The target is Regulator of G-protein signaling 3.

Target sequence: MEMFSRQQKQLLLLSFANVPSFLHRPTPEEALKWGDSLEKLLLHKYGLAAFRAFLRTEFSEENLEFWLACEEFKKIKSQSKMVSKAKKIFAEYIAIQSCKEVNLDSYTREHTKENLQNITRSCFDLAQKRIYGLMEKDSYPRFLRSDLYLDIINQKKGSSPL

Starting antibody Fv, with VH and VL each numbered sequentially: VH: QVQLVQSGAEVKKPGASVKVSCKASGYISDKLGVSWVRQAPGQGIEWMGWIRPYDGKTNYAQKVQGRVTMTTDRSTSTAYMDLRSLRSDDTAVYYCARKYYEESSDGNYYEEKDVWGQGTTVTVSS VL: DVVMTQSPLSLPVTLGQPASISCRSSQSLLYDGLITFLNWFQQRPGQSPRRLIYKGSNRDSGVPDRFSGSGSGTDFTLKISRVEAEDVGFYYCMQSLERPLTFGGGTKVEIK

The predicted pose of the binder on its target:
């Protein structure tokens, strides 16, 4: 099942694929809306970049990268490319001791492994939902109380990327 | 106040193994990682790897890949670094280090804290 | 691996005078224009390292304001505005952008 509308998914794909080396700083009012939901944070180009940078400070950026990879996977039209991509995603993010292994319970990991026997667009849906939930319950609340986010919403003498 | 207390000094022969412990006193989240670094005599600091206690996720430096295993015991708040097939150039002081968050006194912000163990001297000599 | 090049190796300083330590990285440490993944550590004689500066210029809590970090992309500086006796020891820069995490070679600060 899709996490966001088709228009929202299109925006996420473009944001992931085309993140520039610099982004225009949002207004504090704009950034305050990211506190309403993880969805609003991820749909904003600057917000997505800020959250990814925050996750990197905690060595958990693979959670967001996996989630985004699953969104792109569901848009693949060629069955052969879909099979190839599914195997890459599993090897990179799900296989035990993989370099970007995400935190999944054993049931979800085995369920996803079984889905590789007959790959469909939904084969990562449970894992993707679990990882989104982990970010929503853990990393996202910490981000909202982090120096990074607080500086963005309080721009007076705030931190500079320089 | 959080402290990291490491196991005592070790003297080993080449080819042996060493296991260094790092016990946290005080509460810290098991969702953030423990880094291990080492410092050879008169040398700089070299990162060896990282483990997250919550799920046991690890990342090892290439130079020690295949010879190191990092583990945790969540019930005792202790991290372990096991280095095998020791060589003389493994002689170093080994440190564990953690980032953790404390709530500010008013509860509105997280303050990021950095804490290191006291170090464990491992000497490898024939 | 990201190479961190630190200078000078040895920095004798007169008490009360400024000290400046340079660090250069083999690639930019500025992530997406948002975070500079550069840290500075102090290691006093016989002690464990202690972080002084994170994100390029942010002082850790409890670090005296005579310590400041600055720089851009690949070139960074740690400054001590007035060196005190307790500042003797080694100073290391460290990048945390890419794994493996890598340190500079260190700078020994000592009193003349």

All structures and outcomes here are computed, with each effect judged by comparing predicted interfaces rather than by experiment.

## VH 109 and 110, VL 32

VH Tyr109 packs on target Leu150, VH Tyr110 lies against target Arg142 and hydrogen-bonds to Arg145, and VL Asp32 grazes target Pro20, Ala49 and Arg52. With VH Y109H, VH Y110L and VL D32L, does predicted binding exceed, match or fall short of the start?

It exceeds it, and this mutant becomes the running best. VH His109 keeps the packing, while VH Leu110 rests on both arginines and bonds backbone to backbone with target Arg145. VL Leu32 settles on target Ala49 and Arg52. Added nonpolar contact may help, but no mutation can be credited alone.

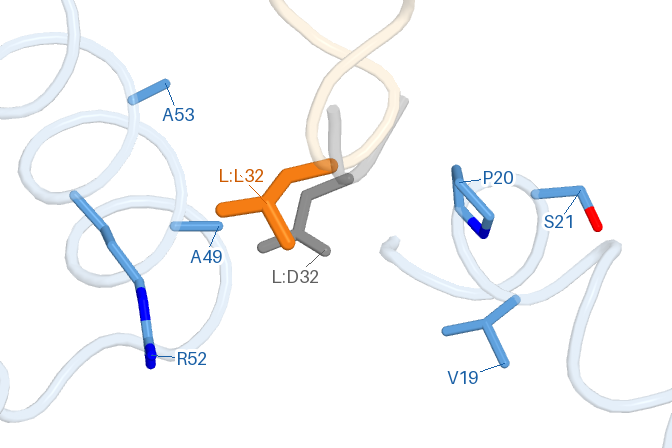
VL D32L near target Ala49 and Arg52, with the old side chain gray, the new one orange and the target blue. Only one of the repeated predictions is pictured each time, with dashes for its possible hydrogen bonds; some don't hold up in repeat predictions, and the text doesn't count them.

## VH 101

VH Tyr101, in CDR-H3, hydrogen-bonds to target Glu58 and packs on Arg142. Would Y101F help or hurt the modelled interaction?

It hurts. Phenylalanine packs on both residues but cannot make the hydrogen bond, so the hydroxyl probably matters.

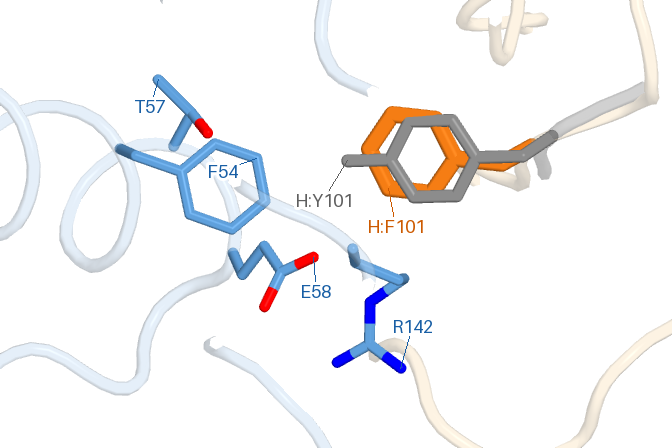
VH Y101F beside target Glu58 and Arg142.

## VH 103 and 110, VL 99

VH Glu103 forms a salt bridge with target Arg145, VH Leu110 packs alongside, and VL Arg99 has no steady contact. Do VH E103I, VH L110I and VL R99Q leave predicted binding unchanged?

No, it drops sharply, and the pose shifts. VH Ile110 keeps leucine's contacts, VL Gln99 brushes target Phe59, and VH Ile103 only skims Arg145. The lost charge pair is a plausible cause.

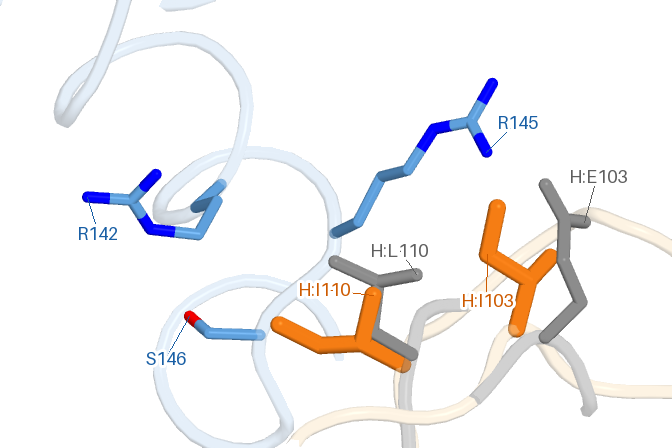
VH L110I and E103I near target Arg142 and Arg145.

## VH 101, VL 33 and 54

VH Tyr101 holds target Glu58 and Arg142, while VL Gly33 and framework Tyr54 only graze target Pro20 and Asp147, respectively. Where do VH Y101A, VL G33T and VL Y54W put predicted binding relative to the running best?

Far below it. In a shifted pose, VH Ala101 and VL Thr33 have no steady partner, and VL Trp54 remains marginal. Removing both ring and hydroxyl from VH Tyr101 likely contributes.

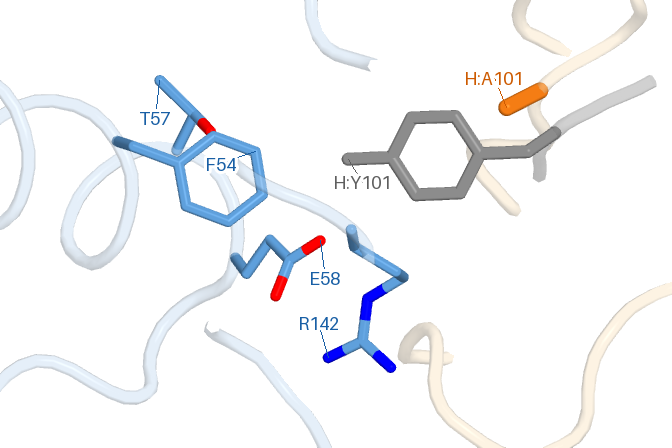
VH Y101A with target Glu58 and Arg142.

## VH 32

VH Leu32, in CDR-H1, packs on target Glu58. Would L32D strengthen or weaken predicted binding?

Neither, really, and the running best keeps leucine. Aspartate loses the contact, while VL Tyr31 gains a hydrogen bond to target Arg56 and packing on Glu61. Either the lost contact is minor or these gains offset it.

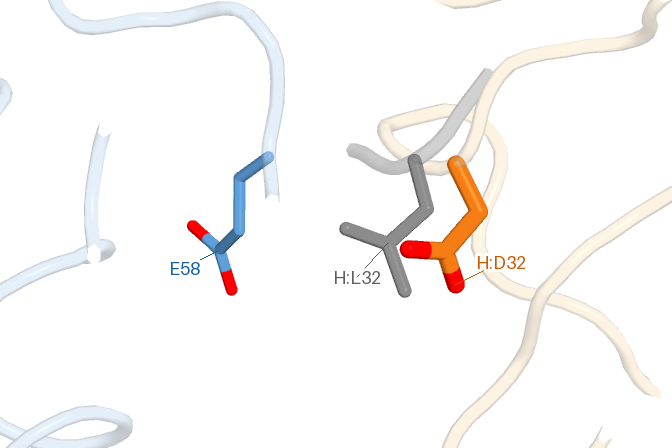
VH L32D beside target Glu58.

## VL 31

VL Tyr31, in CDR-L1, lies against target Ala53 and Arg56. Is predicted binding the same after Y31K?

No, it falls steeply. Lysine finds no steady contact, the pose moves, and VL Leu34 leaves target Ala49, Ala50 and Ala53. The ring probably seats this loop on the helix, where nearby arginines would also disfavor a positive charge.

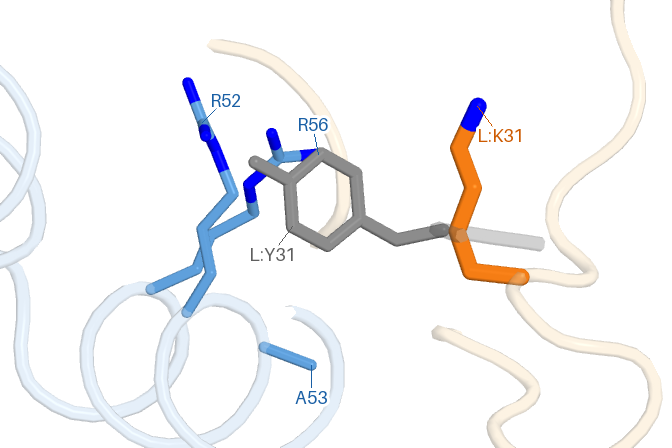
VL Y31K near target Arg52, Ala53 and Arg56.

## VL 34

VL Leu34 nestles among target Tyr46, Ala49, Ala50 and Ala53. Does L34Y beat, equal or trail the running best in predicted binding?

It trails badly, with no reliable pose from which to read contacts. This alanine-lined patch may fit leucine too closely to accept a long ring with a polar tip.

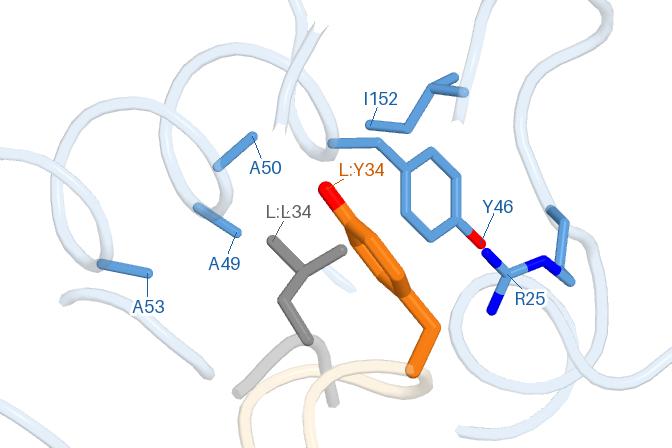
VL L34Y with target Tyr46, Ala49, Ala50 and Ala53.

## VH 52, 54 and 99

VH Arg52 skims target Glu58, Phe59 and Ser60, VH Tyr54 grazes target Asn103, and VH Lys99 hydrogen-bonds to the backbone of target Thr57. Would R52F, Y54F and K99N help or hurt the predicted interaction?

They hurt greatly, and the binder cannot be placed with confidence. Asparagine may be too short to reach that backbone, though any of the three could be responsible.

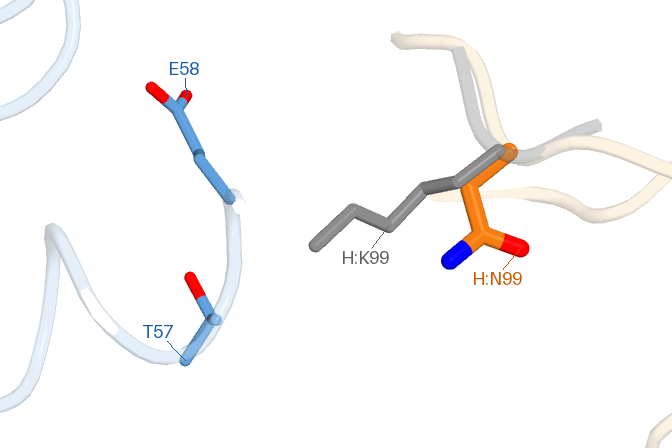
VH K99N, laid onto the earlier design's pose, near target Thr57 and Glu58.

## VH 32 and 111

VH Leu32 rests on target Glu58, and VH Glu111 has no steady partner. Do L32I and E111K leave computed binding where it is?

No, it rises, giving a new running best. VH Ile32 only brushes target Glu58, and VH Lys111 just reaches target Asp147. Elsewhere, VL Tyr54 gains a hydrogen bond to that aspartate and VL Arg99 pairs with target Glu61, while VH Lys31 loses its salt bridge to target Asp138. Reversing the charge near Asp147 may help, but it is not tested alone.

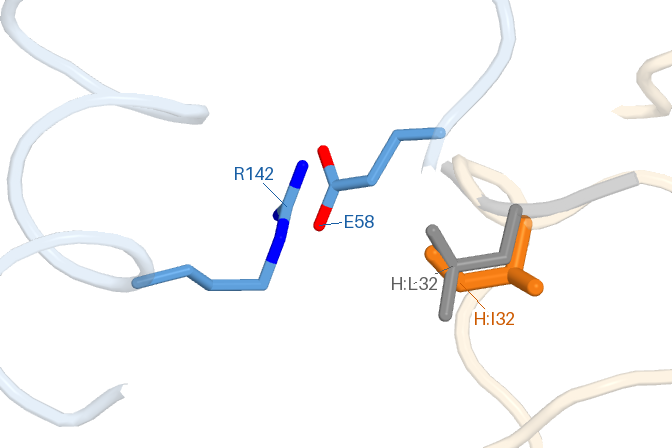
VH L32I near target Glu58 and Arg142.

## VH 108 and 110, VL 34

VH Asn108 grazes target Arg145 and Leu150, VH Leu110 packs on target Arg142 and Arg145, and VL Leu34 fills the alanine patch. With VH N108G, VH L110F and VL L34P, is predicted binding above, level with or below the running best?

Far below, in an altered pose. VH Gly108 stays peripheral, VH Phe110 loses target Arg142, and VL Pro34 merely brushes target Tyr46. Vacating the patch is probably part of the cost.

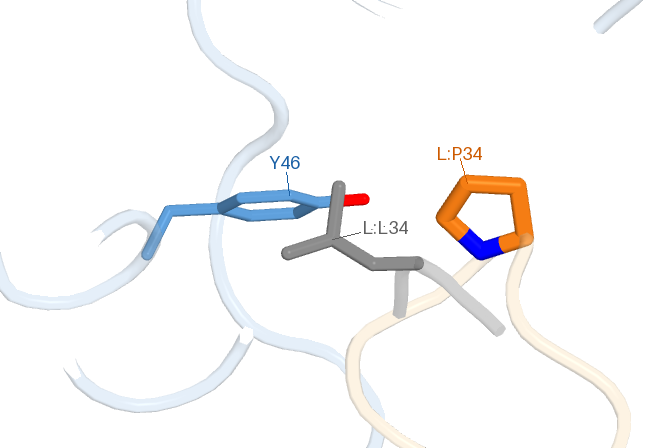
VL L34P near target Tyr46, with the old binder laid onto the new pose.

## VL 31 and 35

VL Tyr31 covers target Arg52, Ala53 and Arg56, and VL Ile35 also touches Ala53. Would Y31S and I35Q improve or impair modelled binding?

They impair it severely. As the pose shifts, serine makes no steady contact and glutamine lies on target Leu148 instead. Like Y31K, this suggests that the helix needs the ring, although I35Q may share the blame.

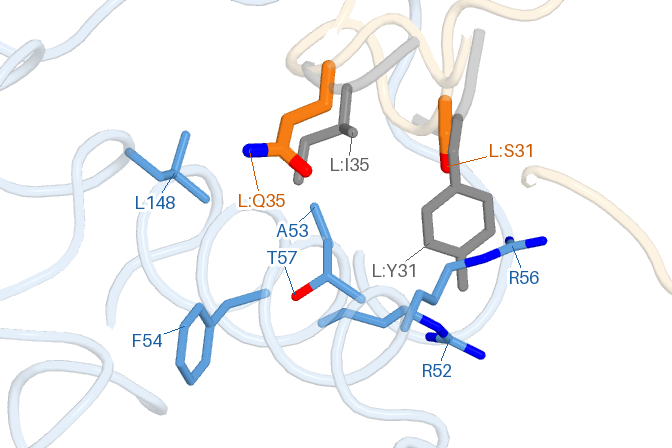
VL I35Q and Y31S near target Ala53, Arg56 and Leu148.

## VH 31

VH Lys31 now only packs against target Asp138. Does K31V leave predicted binding unchanged?

No, it goes up, and the mutation is carried forward. Valine has no steady target contact. VL Tyr31 gains hydrogen bonds to target Arg56 and Glu61, while VL Tyr54 and Arg99 lose their recent bonds. These distant changes do not clearly explain the gain.

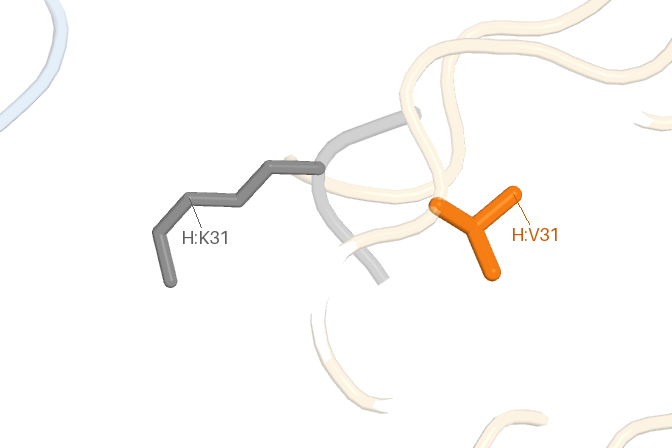
VH K31V, with the old binder laid onto the new pose and no target residue close enough to draw.

## VH 29 and 110, VL 32

VH Ser29 has no steady contact, VH Leu110 lies on target Arg142 and Arg145, and VL Leu32 on target Ala49 and Arg52. Do VH S29L, VH L110Y and VL L32E raise, retain or lower predicted binding?

They lower it greatly and shift the pose. VH Leu29 finds no partner, VH Tyr110 bonds to target Arg145 but loses Arg142, and VL Glu32 makes only glancing contact. Like the original aspartate, it packs poorly, suggesting that this spot prefers a nonpolar residue despite the arginine.

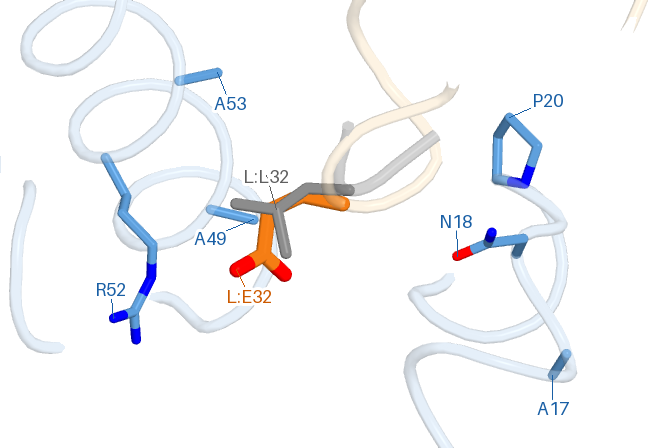
VL L32E near target Ala49 and Arg52.

## VH 110, VL 34 and 54

VH Leu110 packs on its two arginines, VL Leu34 occupies the alanine patch, and VL Tyr54 grazes target Asp147. Would VH L110I, VL L34G and VL Y54L help or hurt predicted binding?

They hurt badly, and the binder shifts. VH Ile110 again preserves leucine's contacts, but VL Gly34 and Leu54 have no steady partners. The emptied patch is the likeliest cause.

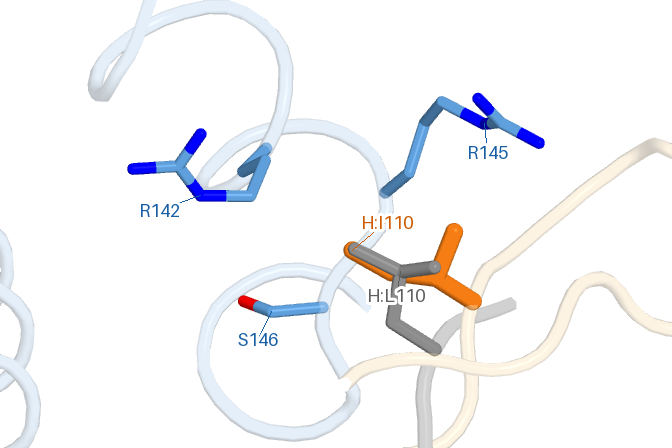
VH L110I beside target Arg142 and Arg145.

## VH 99

VH Lys99 donates a hydrogen bond to the backbone of target Thr57. Does computed binding hold steady with K99L?

No, it falls a long way. Leucine scarcely reaches target Thr57, and VL Tyr31 loses its hold on target Glu61. Together with the K99N mutant, this points to a need for a long hydrogen-bond donor.

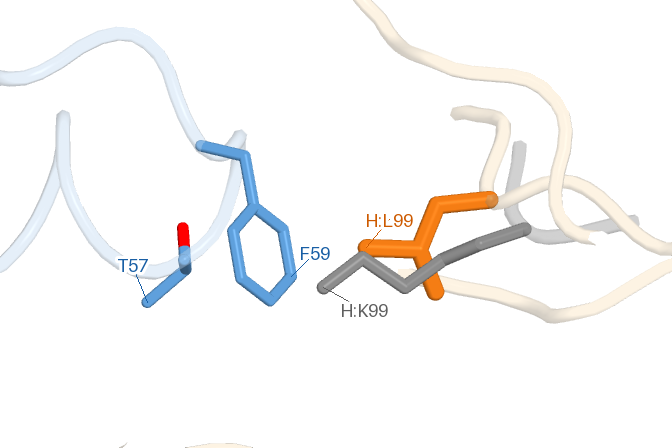
VH K99L near target Thr57 and Phe59.

## The overall best

The best design carries VH K31V, L32I, Y109H, Y110L and E111K, plus VL D32L. It has a confidently modelled interface and is predicted to bind far better than the start.

Final sequence: VH: QVQLVQSGAEVKKPGASVKVSCKASGYISDVIGVSWVRQAPGQGIEWMGWIRPYDGKTNYAQKVQGRVTMTTDRSTSTAYMDLRSLRSDDTAVYYCARKYYEESSDGNHLKEKDVWGQGTTVTVSS VL: DVVMTQSPLSLPVTLGQPASISCRSSQSLLYLGLITFLNWFQQRPGQSPRRLIYKGSNRDSGVPDRFSGSGSGTDFTLKISRVEAEDVGFYYCMQSLERPLTFGGGTKVEIK

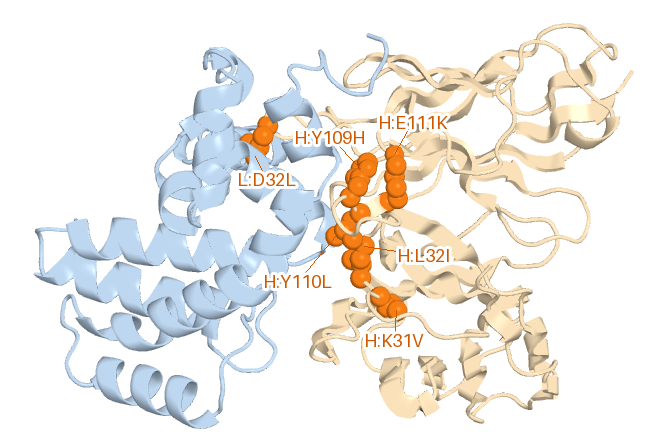
The final complex, with the target pale blue, the binder pale orange and the changed side chains as orange spheres.

What does this target want? Along its helix from Tyr46 to Glu58, the predictions favor an aromatic ring at VL Tyr31, a snug aliphatic side chain at VL Leu34, a long donor at VH Lys99 and the hydroxyl of VH Tyr101. Single mutations support all four.

With less certainty, since these come from combined mutations, they favor leucine at VL 32 and VH 110, an acid at VH 103 facing target Arg145, and VH His109 and Lys111, which in the final model bond to target Asp147. VH 32 is more tolerant, and VH 31 needs no charge.

The predictions disfavor enlarging or emptying VL 34, removing the ring at VL 31, and stripping the polar groups that reach target Thr57, Glu58 and probably Arg145.